A cysteine, the first of a Cys-Gly-Val-Cys motif, marked the site on this target, a thioredoxin family protein from Gammaproteobacteria. It sat where a loop entered a helix, beside a stretch of largely nonpolar surface. The binder was a nanobody, numbered here sequentially along its chain rather than by an antibody scheme.

Target: MRIVEHLGQIEQTITEHRIVLLYVQAPNCGVCRVFLERVQGMEADFDDVQFIQANIADVPNIAGRFHVLTAPAVLVFLSGKEIYRGARYLKLDEIKEVLQDCQGV

Starting nanobody: QVQLQESGGGLVQAGGSLRLSCAASGTISSVILMGWYRQAPGKEREFVATISDILKTAYADSVKGRFTISRDNAKNTVYLQMNSLKPEDTAVYYCAVGAILEDDPDFADPYWGQGTQVTVSS

All structures and outcomes here were computed, so each judgment reflects a predicted interface and not a measured affinity.

Initially, CDR1 and CDR2 covered the target's Pro27 and its surface from Ile56 to Asn61, with framework residues against Ala63, Gly64 and Leu69. CDR3 reached target Cys29, the loop from Leu69 to Pro72, and Arg88 and Tyr89. Each design was built on the best one so far, called the reference, and compared with it.

## Design 1: A96I/F107Y

In CDR3, Ala96 only grazed target Leu69, while Phe107 lay against target Thr70, Ala71 and Pro72. The A96I/F107Y variant's affinity was estimated to be higher than that of the starting nanobody, and it became the reference. Ile96 now rested on Leu69, and Tyr107 met target Val31, Pro72, Arg88 and Tyr89. Fuller coverage of the leucine is a plausible explanation, but either substitution could have contributed.

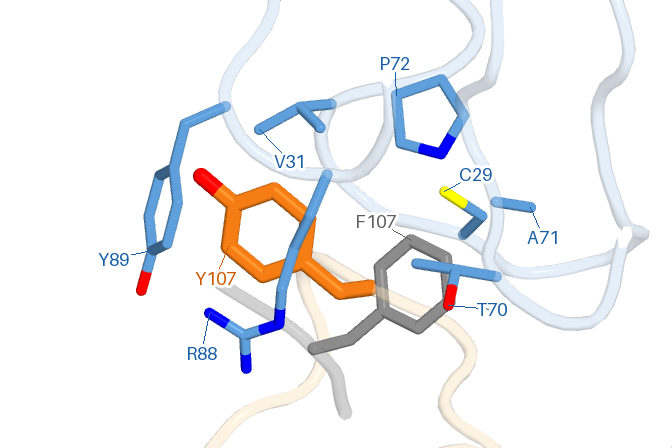
F107Y, with the old side chain in gray, the new one in orange, and target residues including Val31, Pro72, Arg88 and Tyr89 in blue. Only one of the repeated predictions is pictured each time, with dashes for its possible hydrogen bonds; only those that persist from model to model count as bonds in the text.

## Design 2: L33D/D109N

Leu33 of CDR1 touched target Ile56 and Pro60, and Asp109 of CDR3 formed a salt bridge with target Arg88. The computed verdict on L33D/D109N was greatly reduced binding. The nanobody could not be placed reliably. Putting a carboxylate against nonpolar surface and neutralizing the arginine's partner could each have been costly.

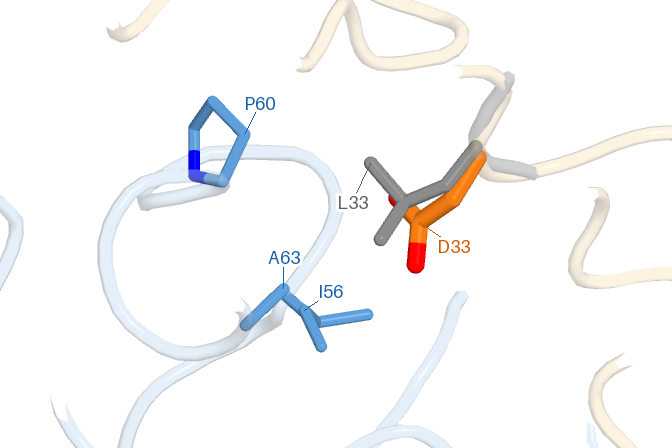
L33D, laid onto the reference pose, near target Ile56, Pro60 and Ala63.

## Design 3: Y107E

Tyr107 filled the space among target Val31, Pro72, Arg88 and Tyr89. The sequence containing Y107E was predicted to bind more loosely. Glu107 found no lasting partner, and the nanobody shifted, with its Ile100 leaving target Asn28 and Cys29. Despite the nearby arginine, this position seemed to need nonpolar bulk more than a complementary charge.

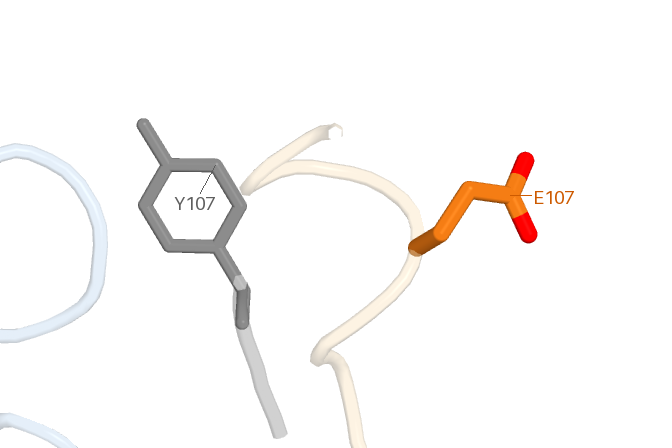
Y107E, with the reference binder laid onto the new pose and no target residue near enough to draw.

## Design 4: L33D/I100N/P105N

Leu33 lay on target Ile56 and Pro60. In CDR3, Ile100 touched target Asn28 and Cys29, and Pro105 made a backbone hydrogen bond with target Gly30. For this variant, the predicted strength of binding shrank sharply, and no dependable pose emerged. Two hydrophobic contact residues had turned polar, and the loop had lost a stiffening proline. L33D was shared with design 2, which made it suspect without isolating its effect.

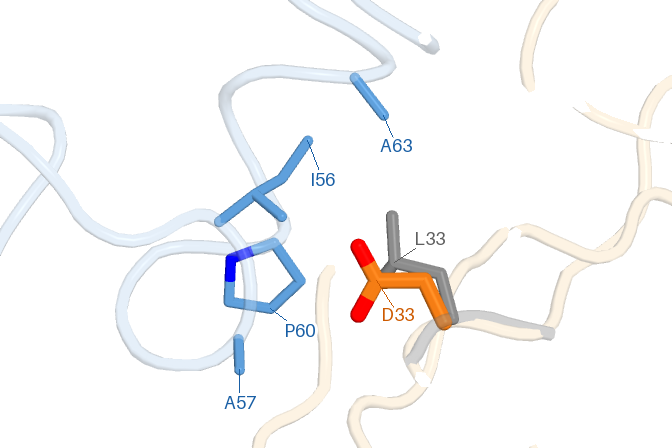
L33D, laid onto the reference pose, beside target Ile56, Ala57, Pro60 and Ala63.

## Design 5: D106W

Asp106 of CDR3 touched target Val31 and made backbone hydrogen bonds with Gly30 and Val31, at the start of the target's helix. The modelled call for D106W was that binding went down. The indole reached target Val31, Pro72, Arg88 and Tyr89, but the backbone bonds disappeared. Tyr107 had already covered that patch, so the tryptophan probably gave up useful bonds to compete with its own neighbor.

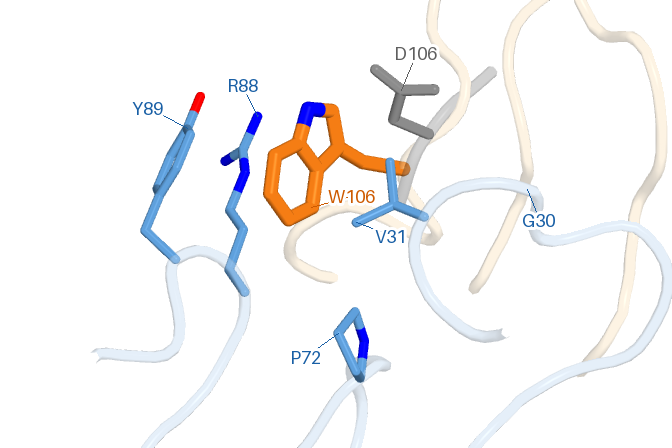
D106W with target Gly30, Val31, Pro72, Arg88 and Tyr89.

## Design 6: A108D

Ala108 of CDR3 was hydrogen-bonded, backbone to backbone, with target Ala71. A108D made predicted binding weaker. Asp108 formed a salt bridge with target Arg88, but the bond to Ala71 was gone, and the pose moved, taking the binder's Ile100 off target Asn28 and Cys29. The new ion pair apparently did not repay the displacement of the loop.

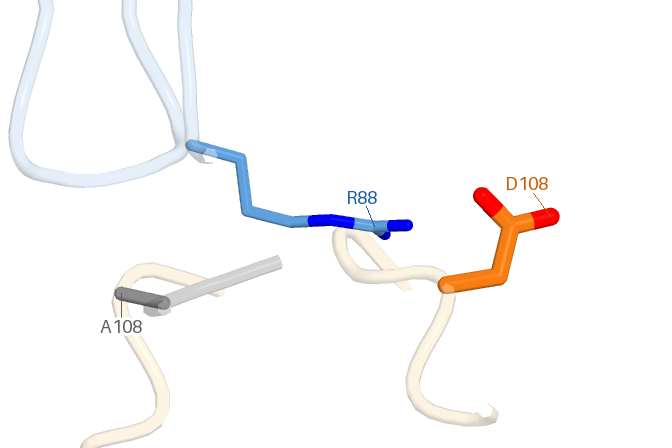
A108D and target Arg88, with the reference binder laid onto the new pose.

## Design 7: I32L/K56Y/Y107D

Ile32 of CDR1 contacted target Ala26 and Pro27, Lys56 of CDR2 lay along target Asp58 and Pro60, and Tyr107 occupied the patch around target Val31. This variant's affinity was estimated to be far lower than the reference's, and its placement was uncertain. An acid at 107 had already fared poorly alone, so Y107D was a likely contributor, though the other substitutions may have added to the loss.

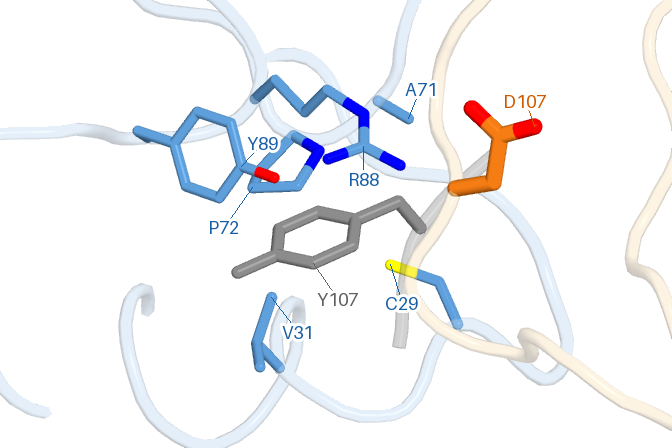
Y107D, laid onto the reference pose, among target Cys29, Val31, Pro72, Arg88 and Tyr89.

## Design 8: S52F/I54L/K56V

All three positions were in CDR2. Ser52 sat against target Ala57 and hydrogen-bonded to its backbone, Ile54 touched target Ala57 and Asp58, and Lys56 touched target Asp58 and Pro60. The predicted verdict was severely reduced binding, with no convincing arrangement of the complex. Phenylalanine could not make the serine's side-chain hydrogen bond and may have been too large, but its effect could not be separated from the others.

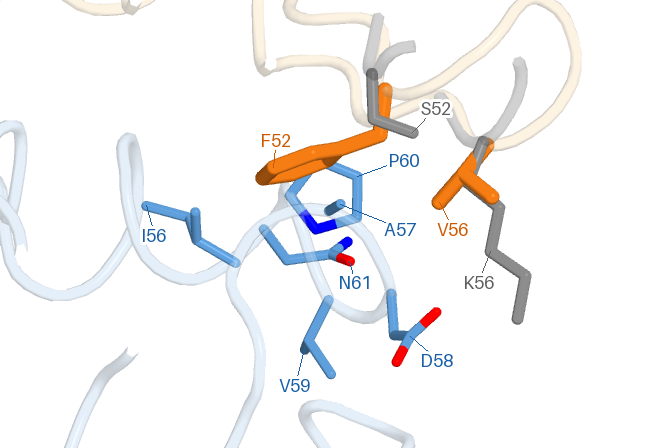
K56V and S52F, laid onto the reference pose, along target Ile56 through Asn61.

## Design 9: S52V/P105M/P110Y

Ser52 bonded to the backbone of target Ala57, Pro105 to that of target Gly30, and Pro110 of CDR3 rested on target Leu69. The sequence containing S52V/P105M/P110Y bound much more loosely in the prediction. Val52 still touched Ala57 but lacked the hydrogen bond, while Met105 kept its backbone bond. Tyr110 spread over target Ile56, Ala63, Val68 and Leu69, and framework Tyr37 changed hydrogen-bonding partners. The added contacts may have been outweighed by the missing hydroxyl or by a CDR3 less constrained without those prolines.

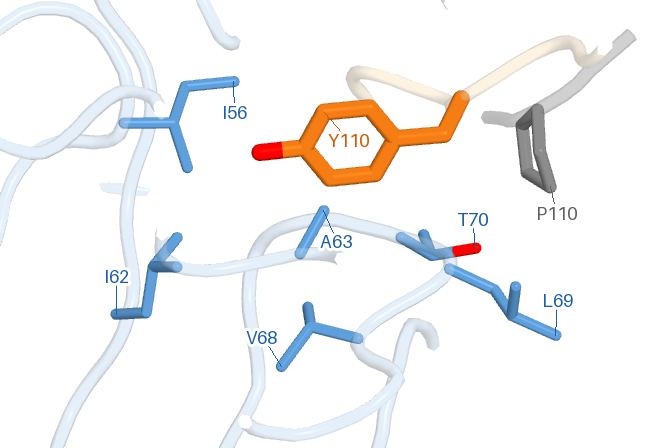
P110Y with target Ile56, Ala63, Val68, Leu69 and Thr70.

## Design 10: L33F/D104L/D106Y

Leu33 covered target Ile56 and Pro60, Asp104 of CDR3 paired with target Arg88, and Asp106 met the backbone of target Gly30 and Val31. For this variant, the computed strength of binding fell steeply, and the model gave no trustworthy pose. Loss of the salt bridge, crowding at 33, or an aromatic ring at 106, as in design 5, could each have mattered.

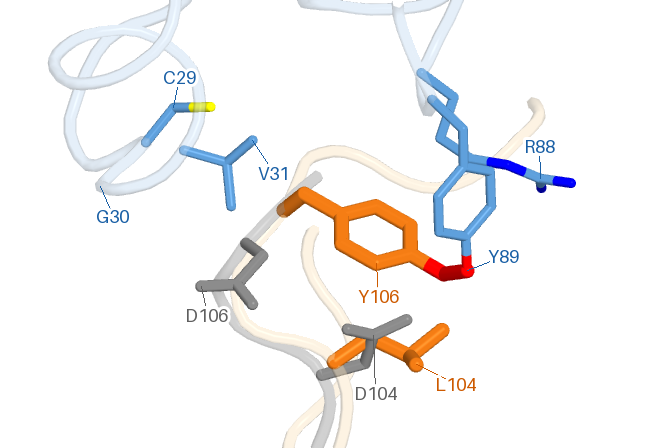
D106Y and D104L near target Gly30, Val31, Arg88 and Tyr89.

## Design 11: S52I/P110W

Ser52 held the backbone of target Ala57, and Pro110 lay against target Leu69. The predicted call for S52I/P110W was that binding went far down. The binder's position was left unresolved. As in design 9, a branched hydrocarbon at 52 came with a large ring at 110, so the blame could not be divided.

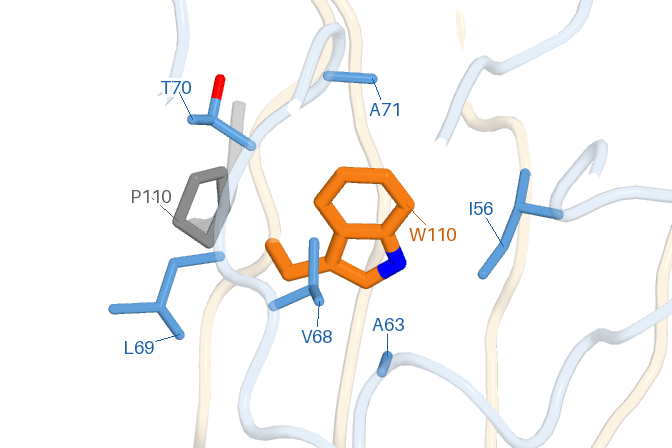
P110W beside target Ile56, Ala63, Val68, Leu69 and Ala71.

## Design 12: S52T

This substitution added just a methyl group to Ser52, the hydrogen-bond partner of target Ala57. S52T made modelled binding much weaker. Thr52 kept the bond and also touched target Pro60, but the pose shifted, and the binder's Leu33 left target Ile56 and Pro60 for Leu69. A hydroxyl alone was therefore not enough. I would infer that there was little room beyond serine, which also fits the results with phenylalanine, valine and isoleucine.

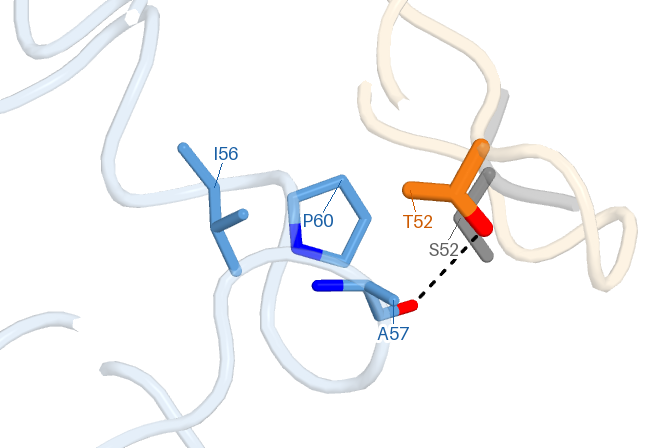
S52T with target Ile56, Ala57 and Pro60.

## Design 13: A108L

Ala108 engaged the target through its backbone bond with Ala71. The A108L variant's affinity was estimated to be higher than the reference's, and it took over that role. Leu108 kept the bond and laid its side chain against target Ala26 and Ala71. Elsewhere, the binder's Ser30 gained a hydrogen bond to target Asn28, while Asp106 lost its bond to target Gly30. Leucine probably filled a nonpolar space that alanine left open and that aspartate did not suit.

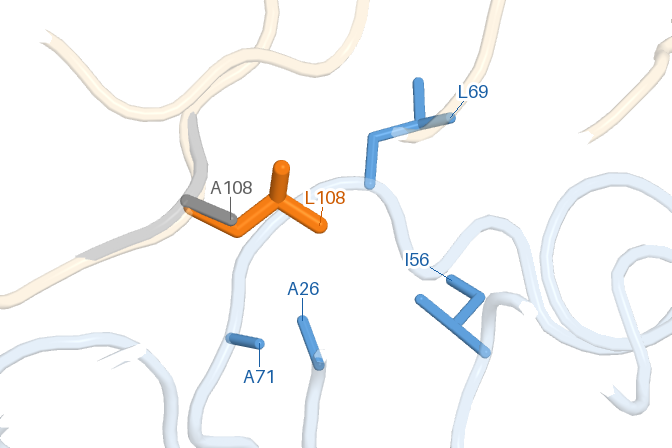
A108L among target Ala26, Ile56, Leu69 and Ala71.

## Design 14: D53S/G98A/Y107F

Asp53 of CDR2 only brushed target Pro27 and Ala57, Gly98 of CDR3 had no persistent contact, and Tyr107 met target Val31, Pro72, Arg88 and Tyr89. The computed verdict was improved binding, and all three substitutions entered the reference. Phe107 kept the same neighbors, Ser53 lay at the edge of Ala57, and Ala98 just reached target Leu69. These contacts did little to explain the gain. Removing a charge near the interface or stiffening CDR3 may have helped, and the tyrosine hydroxyl appeared dispensable.

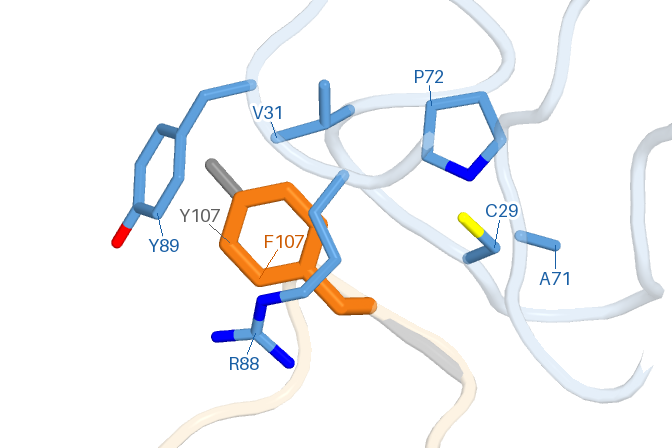
Y107F with target Cys29, Val31, Pro72, Arg88 and Tyr89.

## Design 15: D106E

Asp106 now touched target Val31 and shared a backbone hydrogen bond with it. The sequence containing D106E was predicted to bind about as tightly, and the reference stayed. Glu106 preserved both interactions and added a side-chain bond to the Val31 backbone. Either acid seemed to suit the start of this helix, where backbone amides commonly welcome a negative charge.

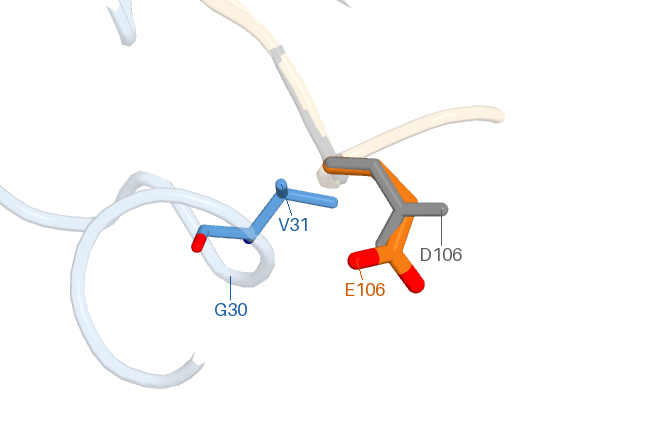
D106E beside target Gly30 and Val31.

## Design 16: K56W/L108I

Lys56 touched target Pro60, while Leu108 contacted target Ala26 and Ala71 and bonded to the latter's backbone. For the K56W/L108I variant, the predicted strength of binding shrank greatly. Those contacts survived, and Ile108 also reached target Cys29, but the binder's Ile100 lost that cysteine and its Ser30 lost the bond to target Asn28. Isoleucine's branching may have disturbed the loop, though the bulky tryptophan could equally have been responsible.

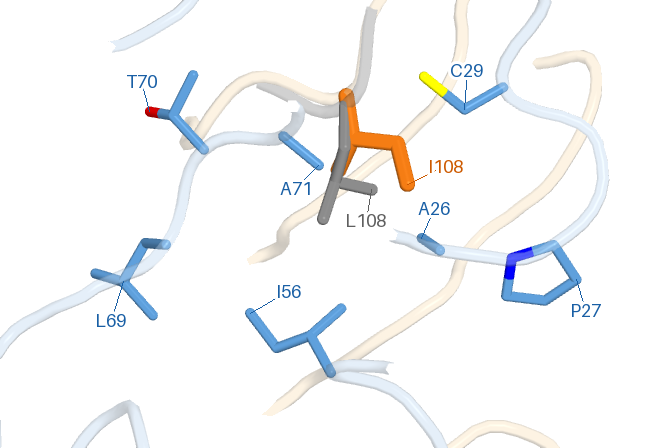
L108I with target Ala26, Pro27, Cys29, Leu69 and Ala71.

## Design 17: F107M

Phe107 lay among target Val31, Pro72, Arg88 and Tyr89. The modelled call for F107M was that binding stayed essentially flat, and the substitution was not kept. Met107 retained those neighbors except Pro72, and the binder's Pro105 lost its bond to target Gly30. A sizeable hydrophobic side chain apparently sufficed here, even without a ring.

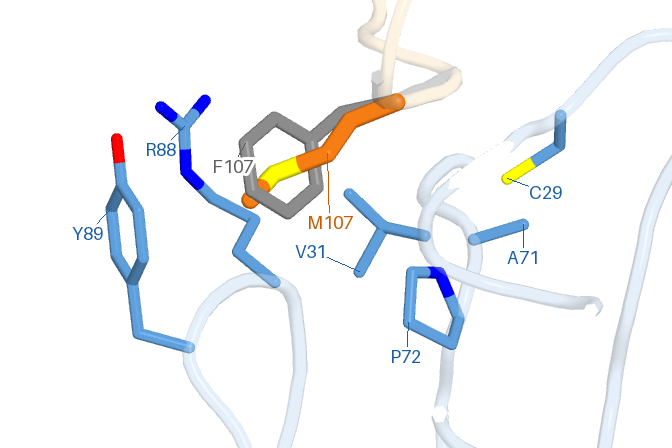
F107M with target Val31, Pro72, Arg88 and Tyr89.

## The resulting nanobody

Design 14 was the best overall, with a confidently modelled interface and predicted binding far stronger than at the start. It carried D53S/A96I/G98A/A108L, position 107 having returned to phenylalanine.

Final nanobody: QVQLQESGGGLVQAGGSLRLSCAASGTISSVILMGWYRQAPGKEREFVATISSILKTAYADSVKGRFTISRDNAKNTVYLQMNSLKPEDTAVYYCIVAAILEDDPDFLDPYWGQGTQVTVSS

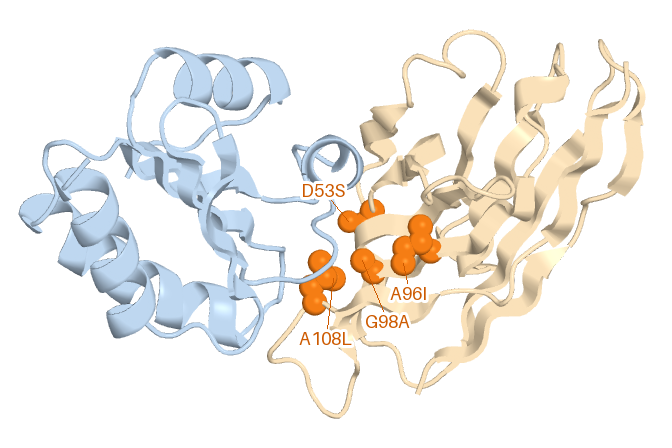
The final complex, with the target in pale blue, the binder in pale orange, and side chains that differ from the start as orange spheres.

## What the target wants

The predictions favored hydrophobic CDR3 side chains fitted around intact backbone hydrogen bonds. Binder position 107 suited phenylalanine, tyrosine or methionine against target Val31, Arg88 and Tyr89. Position 108 favored leucine, which reached target Ala26 while keeping the bond to Ala71. Position 106 accepted aspartate or glutamate at the start of the target's helix. In CDR2, position 52 favored serine, small and bonded to the backbone of target Ala57.

Other assignments were less certain, because those residues were changed only in combination or not at all. In the best model, the binder's Tyr37, Ile96, Pro110 and Trp112 surrounded target Leu69. Leu33 covered target Ile56 and Pro60, Ile100 lay against target Cys29, and Asp109 paired with target Arg88.

The predictions argued against acids at 107 or 108, tryptophan at 106, and any of the larger residues tried at 52. They also disfavored buying a new contact, even a salt bridge, at the cost of established backbone bonds or a shift in the pose.